Engineer: The target is a chorismate mutase domain-containing protein from Mycoplasmatota. Its sequence is: MQEIAQLRQSIDEIDKELQRLFIARMETVRSIADVKIAHDLSVYDRERELQVIAANLSRIAGSPYADYYKTFLETVMLLSKEYQKSIVRSAL

The starting antibody Fv is: VH: EVQLQQSGAELVRPGASVKLSCKASGYTFTDYYMHWVKQTPVHGLEWIGAIDPYDGDPVYNQKFKGKATLTADISSTTAYMELRSLTSEDSAVYFCISIIFSEGKAYWGQGTTLTVSS VL: DIVMTQSPSSLAVSAGEKVTLSCKSSQSLYLSGSKYNLLAWYQQKPGLSPTLLIYWASTRASGVPDRFTGSGSGTDFTLTITSVQAEDLAVYYCKQSLNSPTFGGGTKLEIK

Modelled complex:
């Protein structure tokens, strides 16, 4: 019981860092959207998306968590595209 | 060489609808928004709306909501604008535009003259 | 809507003269995430489609002669033509692309 509580506190600390990093990432995405507005670019860039996925998975090659992380990354990138789309549409 | 080729002049009666086309070539159609602009002597240049050809999502100037419908066909790299319930106020030259700042260029179609007359 | 006001509405000058065209917006056109002012200048010669001269307030479009210079920031923008040529007979429009693009009313330039 005490060991599980300590591990849950460790998860809580990790979740705080994940939250901080997610917010920082979304703030950068806001800036990317502004650049896309200035360039009149579509939000969508499939080649870049595939490159980002490949690069991130190569950094953790051999990890038993690689497939789980791929799904996580794909979700984060989906949210990024949705946020960018909302920003770009509002500027039109 | 980038080119936007618009459909030819239209003479139509009030109350009808018309669908104007803009064929794009020489660049990646889905990378850039396609814009439509109306030009009249009285109002000058007015932005109608834009469409992202990648997902077919249009955004309209509030003034033209209900008047204009924007679509895009990726396979033919062609954008369309349908104007409905035409009146004499819809008589204008209409342009399609693609802005490609990586080339330092904005490409305008040659314009389509629409005349609405009884 | 961001209102774009151009002045003068028309002018006539002799070839070789310097002209300055004004464009003022009802709101700042600066987009901080991009670090650009989203203001463009277009030239429309009689009977032709507009062509891009300047974008991001001061960046000259490809193939545009050096005599065309864009300047300004925020709400006040200027197009300067340092030695007007006969071929510069046109209407000049400014356009903002920060929010629901709008055009100025244009400045008609005639060569005496």
């Amino acid at each position: 019981m005490q060991e599980i509580a300590q591990l849950r506190q460790s998860i809580d600390e990790i979740d705080k860092e994940l939250q901080r990093l997610f917010i920082a990432r979304m703030e950068t995405v806001r800036s990317i959207a502004d650049v896309k507005i200035a360039h009149d670019l579509s939000v969508y860039d499939r080649e870049r998306e595939l490159q980002v996925i490949a690069a991130n998975l190569s950094r953790i090659a051999g990890s038993p968590y690689a497939d789980y992380y791929k799904t996580f990354l794909e979700t984060v990138m989906l949210l990024s595209k949705e946020y960018q789309k909302s920003i770009v549409r509002s500027a039109l | 060489e980038v080119q936007l080729q618009q459909s030819g002049a239209e003479l139509v009666r009030p109350g009808a609808s018309v669908k104007l086309s803009c064929k794009a070539s020489g660049y990646t159609f889905t990378d850039y928004y396609m814009h439509w602009v109306k030009q009249t002597p009285v109002h000058g240049l007015e932005w109608i709306g834009a469409i992202d050809p990648y997902d077919g999502d249009p955004v309209y100037n509030q003034k033209f909501k209900g008047k204009a419908t924007l679509t895009a066909d990726i396979s033919s790299t062609t954008a369309y604008m349908e104007l409905r319930s035409l009146t004499s106020e819809d008589s204008a030259v209409y342009f399609c535009i693609s802005i490609i700042f990586s080339e330092g260029k904005a490409y305008w179609g040659q314009g389509t003259t629409l005349t609405v007359s009884s | 809507d961001i209102v774009m006001t151009q002045s003068p509405s028309s002018l006539a000058v002799s070839a070789g003269e310097k002209v300055t065209l004004s464009c003022k917006s009802s709101q700042s056109l600066y987009l901080s995430g991009s670090k650009y002012n989203l203001l463009a200048w277009y030239q429309q010669k009689p009977g032709l489609s507009p062509t891009l001269l300047i974008y991001w307030a001061s960046t000259r479009a490809s193939g545009v002669p050096d005599r065309f210079t864009g300047s300004g920031s925020g709400t006040d923008f200027t197009l300067t033509i340092t030695s007007v040529q006969a071929e510069d007979l046109a209407v000049y429009y400014c356009k903002q692309s920060l929010n629901s693009p709008t055009f100025g009313g244009g400045t008609k330039l005639e060569i005496k």

Where does it sit?

Analyst: On a loop from Asp40 to Tyr44, the helix before it, and the C-terminal stretch from Lys85 to Leu92. Antibody residues are marked HC (heavy chain) or LC (light chain) and numbered sequentially along each; unmarked residues are the target's. Every structure and binding verdict here is computed, not measured.

Engineer: HC Asp31 hydrogen-bonds backbone to backbone with Ser42, and LC Ser34 rests against Asp34. Do HC p.Asp31Ala and LC p.Ser34Ala do anything to binding?

Analyst: Yes, they are predicted to strengthen it, and this variant becomes the parent. The backbone bond survives, and LC Ala34 also reaches Val35, though HC Phe101 loses Ala38 and His39. A methyl may suit valine better than a hydroxyl does, but either substitution could be responsible.

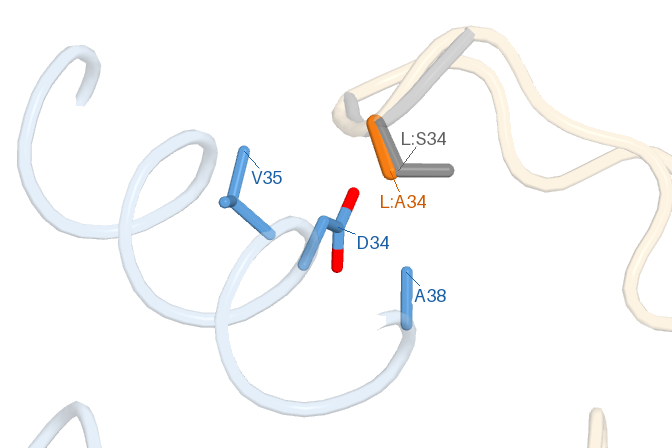
LC p.Ser34Ala beside Asp34, Val35 and Ala38, with the old side chain gray, the new one orange and target residues blue. The close-ups each come from a single predicted structure, whose polar contacts are dashed; only those that persist from model to model count as bonds in the text.

Engineer: HC Ile99 lies against Asp40, LC Ala61 has no steady contact, and LC Asn99 grazes Ser90 and Ala91. Which binds more tightly, the parent or a variant with HC p.Ile99Asn, LC p.Ala61Gly and LC p.Asn99Lys?

Analyst: The variant, by prediction, so it becomes the parent. HC Asn99 hydrogen-bonds to Asp40, and HC Phe101 regains His39. The LC positions contribute little or no contact. Giving a carboxylate an amide partner plausibly helps, although that change isn't isolated.

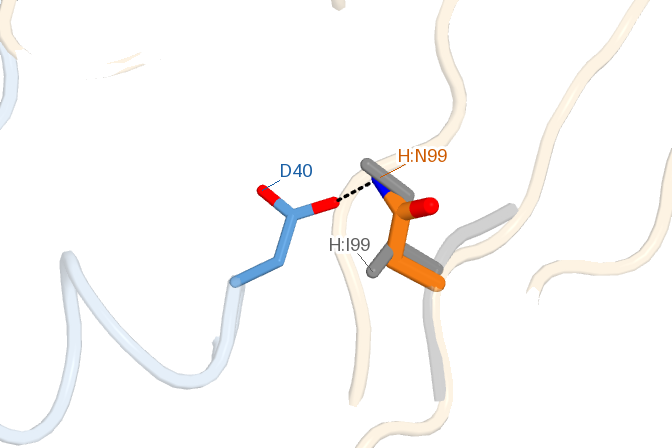
HC p.Ile99Asn beside Asp40.

Engineer: HC Asp55 hydrogen-bonds to Tyr44 and pairs with Lys85, while the LC Gly33 backbone bonds to Asp34. Is HC p.Asp55Thr with LC p.Gly33Arg a gain in affinity?

Analyst: No, predicted affinity falls sharply. HC Thr55 merely touches Tyr44, and both it and HC Asp52 lack a salt bridge to Lys85. LC Arg33 pairs with Glu27 and bonds to Ser31, but approaches the positive Arg30 and loses the backbone bond. The new pairings apparently cannot repay those losses.

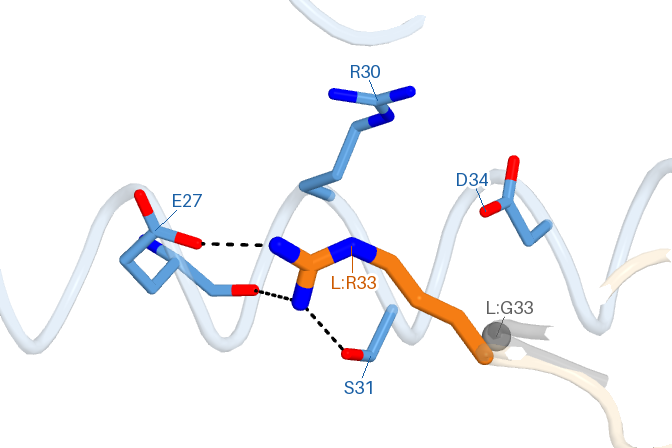
LC p.Gly33Arg with Glu27, Arg30, Ser31 and Asp34.

Engineer: The HC Pro58 backbone bonds to Arg89, LC Leu38 touches Ala38, and LC Ser97 brushes Ile37. Do HC p.Pro58Glu, LC p.Leu38Lys and LC p.Ser97Gly affect binding?

Analyst: Yes, they weaken it greatly in the model. HC Glu58 keeps the backbone bond and LC Lys38 meets Ile37 and Ala38, so lost contacts don't explain it. A charge against that nonpolar patch may be costly, as may looser loops.

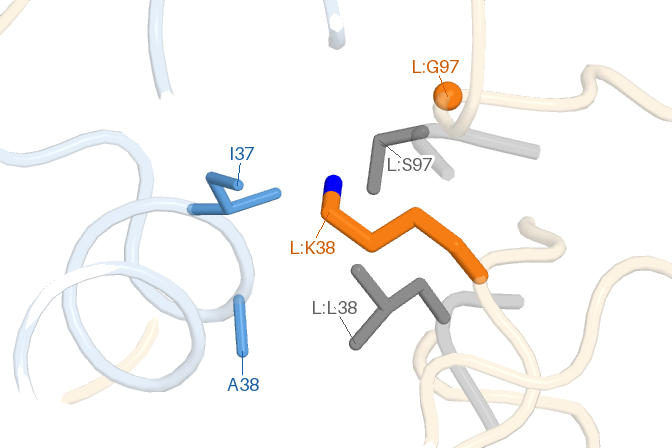
LC p.Leu38Lys and LC p.Ser97Gly near Ile37 and Ala38.

Engineer: HC Asp52 bonds to Ser42 and pairs with Lys85; LC Gly33 has its backbone bond to Asp34. How does HC p.Asp52Gly with LC p.Gly33His compare with the parent?

Analyst: The parent is predicted to bind far more tightly. LC His33 touches Ser31 and bonds to Asp34, but HC Gly52 forfeits both polar links. HC Tyr33 also leaves Val88 and Leu92, and HC Asp55 loses its Tyr44 bond. The deleted carboxylate may have organized its neighbors.

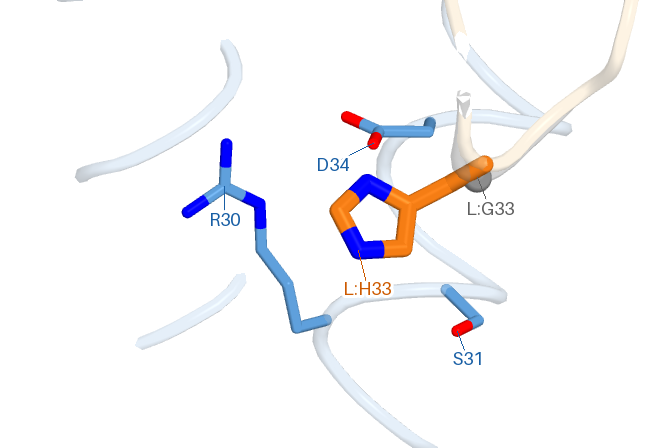
LC p.Gly33His with Arg30, Ser31 and Asp34.

Engineer: LC Leu31 sits against Asp34 and Ile37, and LC Tyr36 skims Ala38. Do LC p.Leu31Glu and LC p.Tyr36Lys raise affinity?

Analyst: No, they reduce predicted affinity. LC Glu31 abandons Ile37 and brings negative charge near Asp34, LC Lys36 makes no steady contact, and the LC Gly33 bond disappears. Repulsion between the acids is a likely contributor.

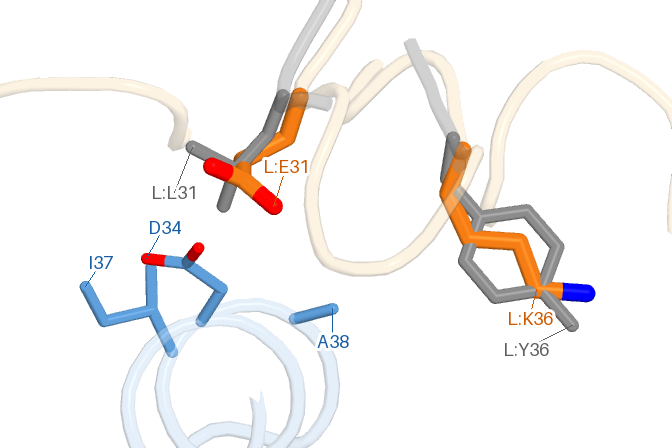
LC p.Leu31Glu and LC p.Tyr36Lys near Asp34, Ile37 and Ala38.

Engineer: HC Tyr33 bonds backbone to backbone with Asp40 and also touches Leu41, Ser42, Val88 and Leu92. HC Tyr54 lies against Tyr44. Do HC p.Tyr33Asp and HC p.Tyr54Arg change binding?

Analyst: Yes, the prediction is much weaker. The complex cannot be placed reliably, so new contacts are unknown. Replacing a ring that spans the loop and C-terminus with a short acid beside Asp40 could be the main cost.

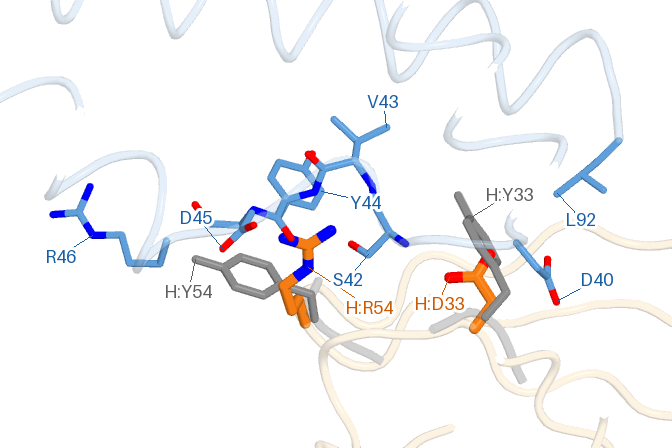
HC p.Tyr33Asp and HC p.Tyr54Arg laid onto the parent's pose, near Asp40, Ser42, Tyr44, Arg46 and Leu92.

Engineer: HC Ala31 has its backbone bond to Ser42. LC Trp56 covers Ala38 and His39 and bonds to the Ala38 backbone. Which binds more tightly, the parent or HC p.Ala31Phe with LC p.Trp56Ile?

Analyst: The parent, by a wide predicted margin. HC Phe31 keeps its bond and adds Asp45, but LC Ile56 hardly reaches Ala38. Isoleucine has neither the indole's broad face nor its NH donor, which probably matters at this helix end.

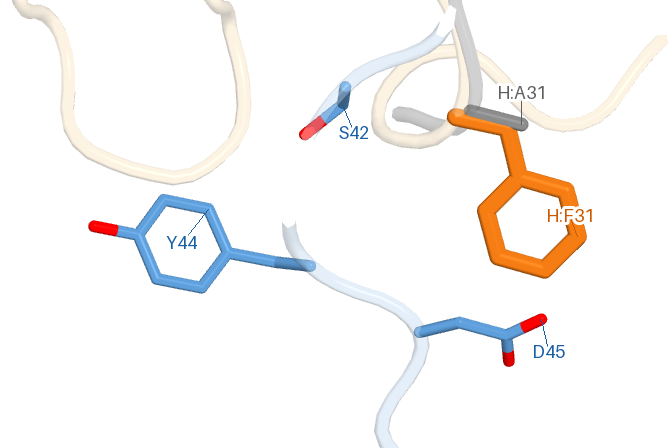
HC p.Ala31Phe with Ser42, Tyr44 and Asp45.

Engineer: HC Tyr54 and HC Asp55 both touch Tyr44, and the aspartate also bonds to it and pairs with Lys85. Are HC p.Tyr54Ser and HC p.Asp55Val a gain together?

Analyst: No, modelled affinity drops. HC Ser54 trades Tyr44 for a bond to Ser42, while HC Val55 keeps only nonpolar contact with Tyr44. HC Asp52 also loses Lys85, suggesting these neighboring acids work together.

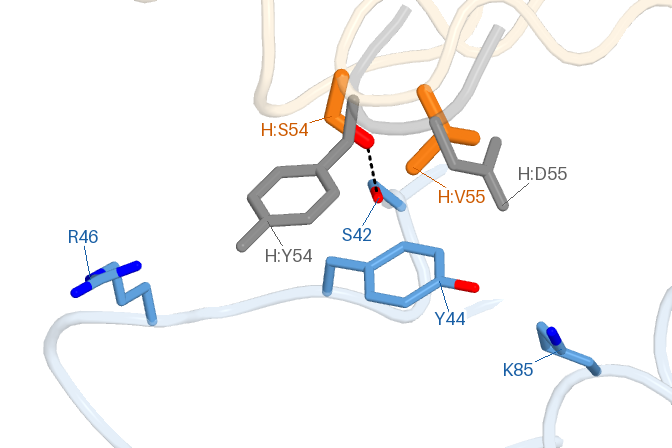
HC p.Tyr54Ser and HC p.Asp55Val with Ser42, Tyr44, Arg46 and Lys85.

Engineer: HC Asp55 links Tyr44 and Lys85, and LC Ser100 bonds to the backbones of Ala91 and Leu92. Do HC p.Asp55Glu and LC p.Ser100Asn do anything?

Analyst: Yes, they weaken predicted binding. LC Asn100 retains those bonds and HC Glu55 still bonds to Tyr44, but Lys85 loses its salt bridges to HC positions 52, 55 and 57. Side-chain length seems to matter as well as charge.

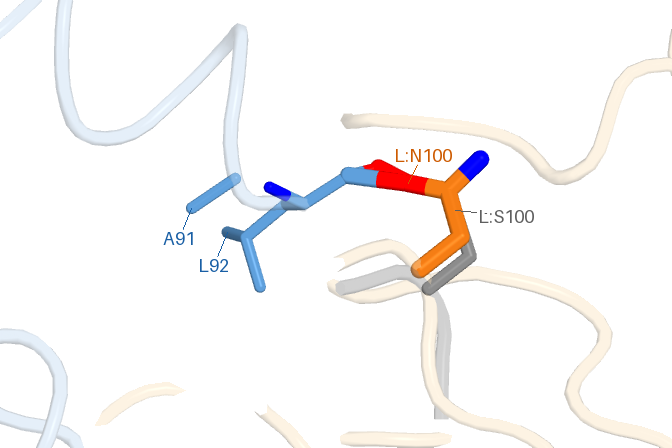
LC p.Ser100Asn with Ala91 and Leu92.

Engineer: HC Tyr54 touches Tyr44, HC Asp57 pairs with Lys85 and Arg89, and LC Ser97 brushes Ile37. How does a variant with HC p.Tyr54Leu, HC p.Asp57Glu and LC p.Ser97Lys compare?

Analyst: The parent is expected to bind more tightly. HC Leu54 and HC Glu57 keep their partners, and LC Lys97 pairs with Asp40 and bonds to the Ile37 backbone. However, HC Asp52 loses Lys85 and LC Ser100 loses its Ala91 bond. The longer side chains may displace existing links.

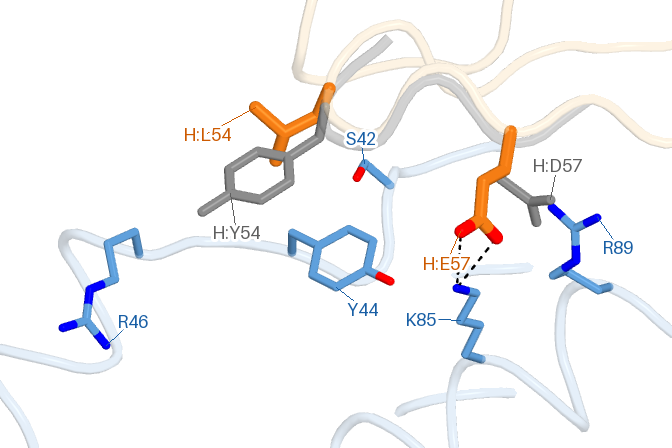
HC p.Asp57Glu and HC p.Tyr54Leu with Ser42, Tyr44, Arg46, Lys85 and Arg89.

Engineer: HC Tyr33 spans the Asp40 loop, Val88 and Leu92, and the HC Pro58 backbone bonds to Arg89. Does HC p.Tyr33Trp with HC p.Pro58Leu improve affinity?

Analyst: No, computed affinity declines. HC Trp33 bonds to the Leu41 backbone but loses Ser42 and Leu92. HC Leu58 only grazes Arg89, and HC Asp52 and HC Asp57 lose Lys85. Either the bulkier ring or the missing proline could shift those acids.

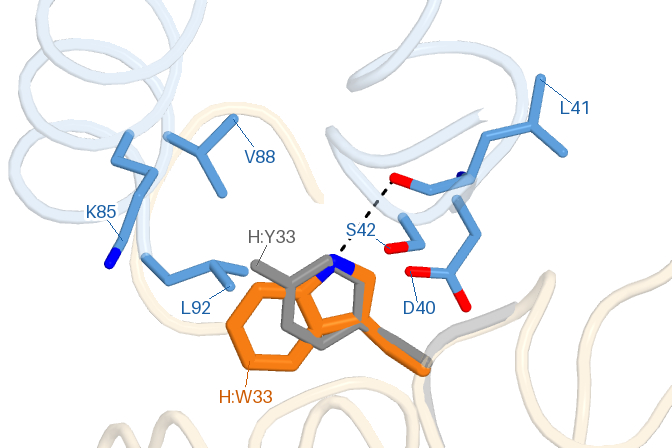
HC p.Tyr33Trp among Asp40, Leu41, Ser42, Lys85, Val88 and Leu92.

Engineer: With HC Tyr33 in that same pocket and HC Tyr54 against Tyr44, do HC p.Tyr33Arg and HC p.Tyr54Phe alter binding?

Analyst: Yes, it weakens in the prediction. HC Phe54 keeps Tyr44 and adds Arg46. HC Arg33 forms a salt bridge with Asp40 but gives up Leu41, Ser42, Val88 and Leu92, and HC Asp52 again loses Lys85. Charge pairing seems a poor exchange for the ring's coverage.

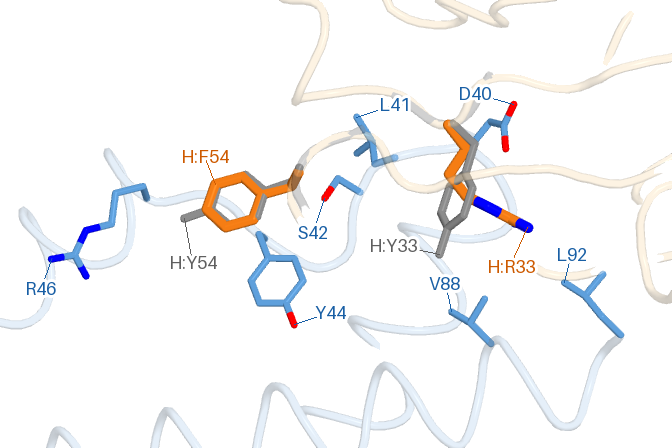
HC p.Tyr33Arg and HC p.Tyr54Phe with Asp40, Leu41, Tyr44, Arg46, Val88 and Leu92.

Engineer: HC Tyr33 bridges the loop and C-terminus, HC Asn99 bonds to and nestles against Asp40, and LC Leu38 touches Ala38. Which is tighter, the parent or HC p.Tyr33Phe with HC p.Asn99Thr and LC p.Leu38Ile?

Analyst: The parent, as modelled. HC Phe33 misses Ser42 and Leu92, HC Thr99 bonds to Asp40 less snugly, and HC Phe101 loses His39. LC Ile38 keeps Ala38. Even these modest changes appear to loosen the fit around the loop.

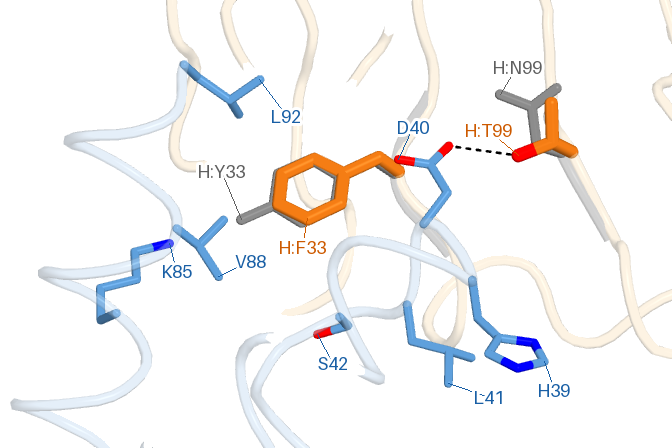
HC p.Tyr33Phe and HC p.Asn99Thr with His39, Asp40, Leu41, Ser42, Val88 and Leu92.

Engineer: LC Leu98 just reaches Ala91, and LC Pro101 just reaches Leu92. Is LC p.Leu98Tyr with LC p.Pro101Trp a gain in affinity?

Analyst: Yes, predicted affinity improves, and this becomes the parent. LC Tyr98 only skims Ala91, and LC Trp101 only skims Asp40. Between them, however, LC Lys99 now bonds to the Ser90 backbone and settles against Ala91. The rings may help indirectly by reshaping their loop.

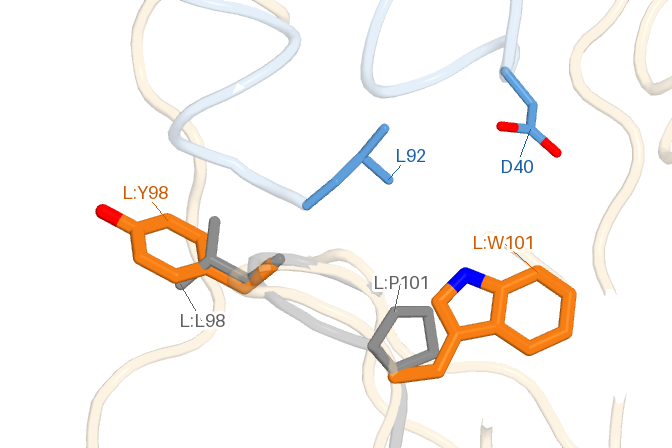
LC p.Leu98Tyr and LC p.Pro101Trp near Asp40 and Leu92.

Engineer: HC Tyr32 touches Leu41, HC Ala50 grazes Leu92, and LC Ala34 meets Asp34 and Val35. Do HC p.Tyr32Phe, HC p.Ala50Val and LC p.Ala34Pro affect binding?

Analyst: Yes, they are predicted to weaken it. HC Phe32 keeps Leu41, but LC Pro34 loses Val35. HC Val50 presses against Leu92, which leaves HC Tyr33 and HC Trp47 and meets LC Lys99 and LC Ser100. The valine may push it out of place.

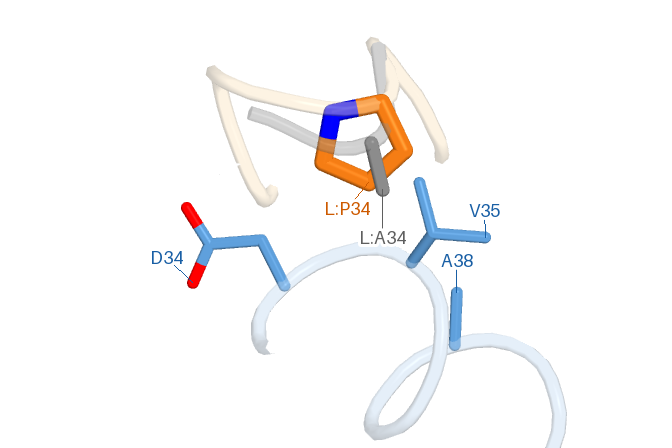
LC p.Ala34Pro with Asp34, Val35 and Ala38.

Engineer: HC Tyr32 rests on Leu41, and LC Leu31 on Asp34 and Ile37. How does HC p.Tyr32Leu with LC p.Leu31Phe compare with the parent?

Analyst: The parent binds much more tightly in the model. HC Leu32 makes only glancing contact with the loop, and HC Tyr33 loses its Asp40 backbone bond. LC Phe31 keeps its partners, but LC Gly33 loses its Asp34 bond. Each size change may disturb a neighbor's backbone.

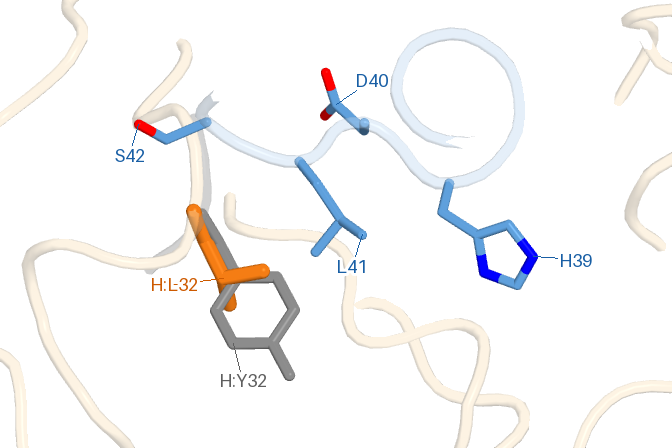
HC p.Tyr32Leu with His39, Asp40, Leu41 and Ser42.

Engineer: HC Phe101 lies against His39, and LC Tyr36 skims Ala38. Do HC p.Phe101Tyr and LC p.Tyr36Lys raise affinity?

Analyst: No, predicted affinity is essentially unchanged, so the parent stays. Both contacts persist. Since LC Lys36 is tolerated here, LC Glu31 looks the likelier cause of the earlier decline, although the backgrounds differ.

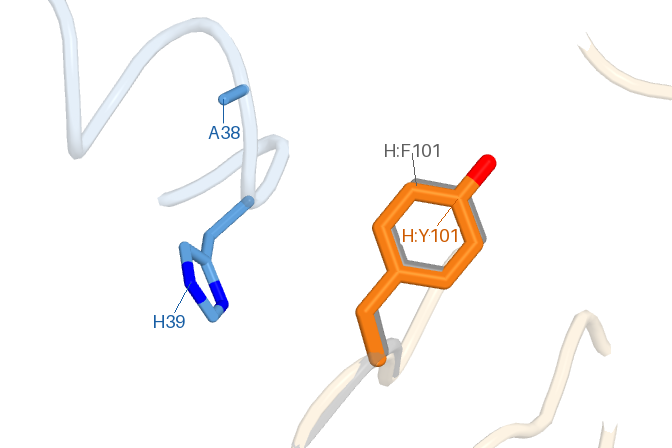
HC p.Phe101Tyr with Ala38 and His39.

Engineer: Which design is best overall?

Analyst: The one carrying HC p.Asp31Ala and p.Ile99Asn, plus LC p.Ser34Ala, p.Ala61Gly, p.Leu98Tyr, p.Asn99Lys and p.Pro101Trp. Its interface is confidently modelled, and it is predicted to bind far better than the start. Its sequence is: VH: EVQLQQSGAELVRPGASVKLSCKASGYTFTAYYMHWVKQTPVHGLEWIGAIDPYDGDPVYNQKFKGKATLTADISSTTAYMELRSLTSEDSAVYFCISNIFSEGKAYWGQGTTLTVSS VL: DIVMTQSPSSLAVSAGEKVTLSCKSSQSLYLSGAKYNLLAWYQQKPGLSPTLLIYWASTRGSGVPDRFTGSGSGTDFTLTITSVQAEDLAVYYCKQSYKSWTFGGGTKLEIK

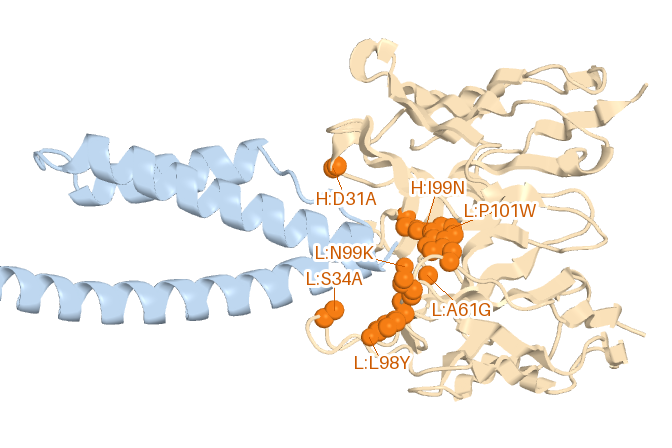
The whole final complex, with the target pale blue, the binder pale orange and side chains that differ from the start as orange spheres.

Engineer: What does this target want from a binder?

Analyst: Substitutions came in groups, so individual preferences are inferred. Around Asp40, the predictions favor hydrogen-bonding partners, HC His35 and HC Asn99, with HC Tyr33 bridging to Val88 and Leu92 and the HC Tyr32 ring against Leu41. They favor aspartates at HC 52, 55 and 57 to engage Ser42, Tyr44, Lys85 and Arg89, beside HC Tyr54 and HC Pro58.

Along the helix, they favor LC Leu31 and LC Leu38, small residues at LC 33 and 34, and LC Trp56 at Ala38. At the C-terminus, they favor backbone bonds from LC Lys99 and LC Ser100, flanked by aromatics.

They disfavor an acid facing Asp34, crowding Leu92, lengthening or removing the acids around Lys85, and gaining a salt bridge at the expense of established contacts.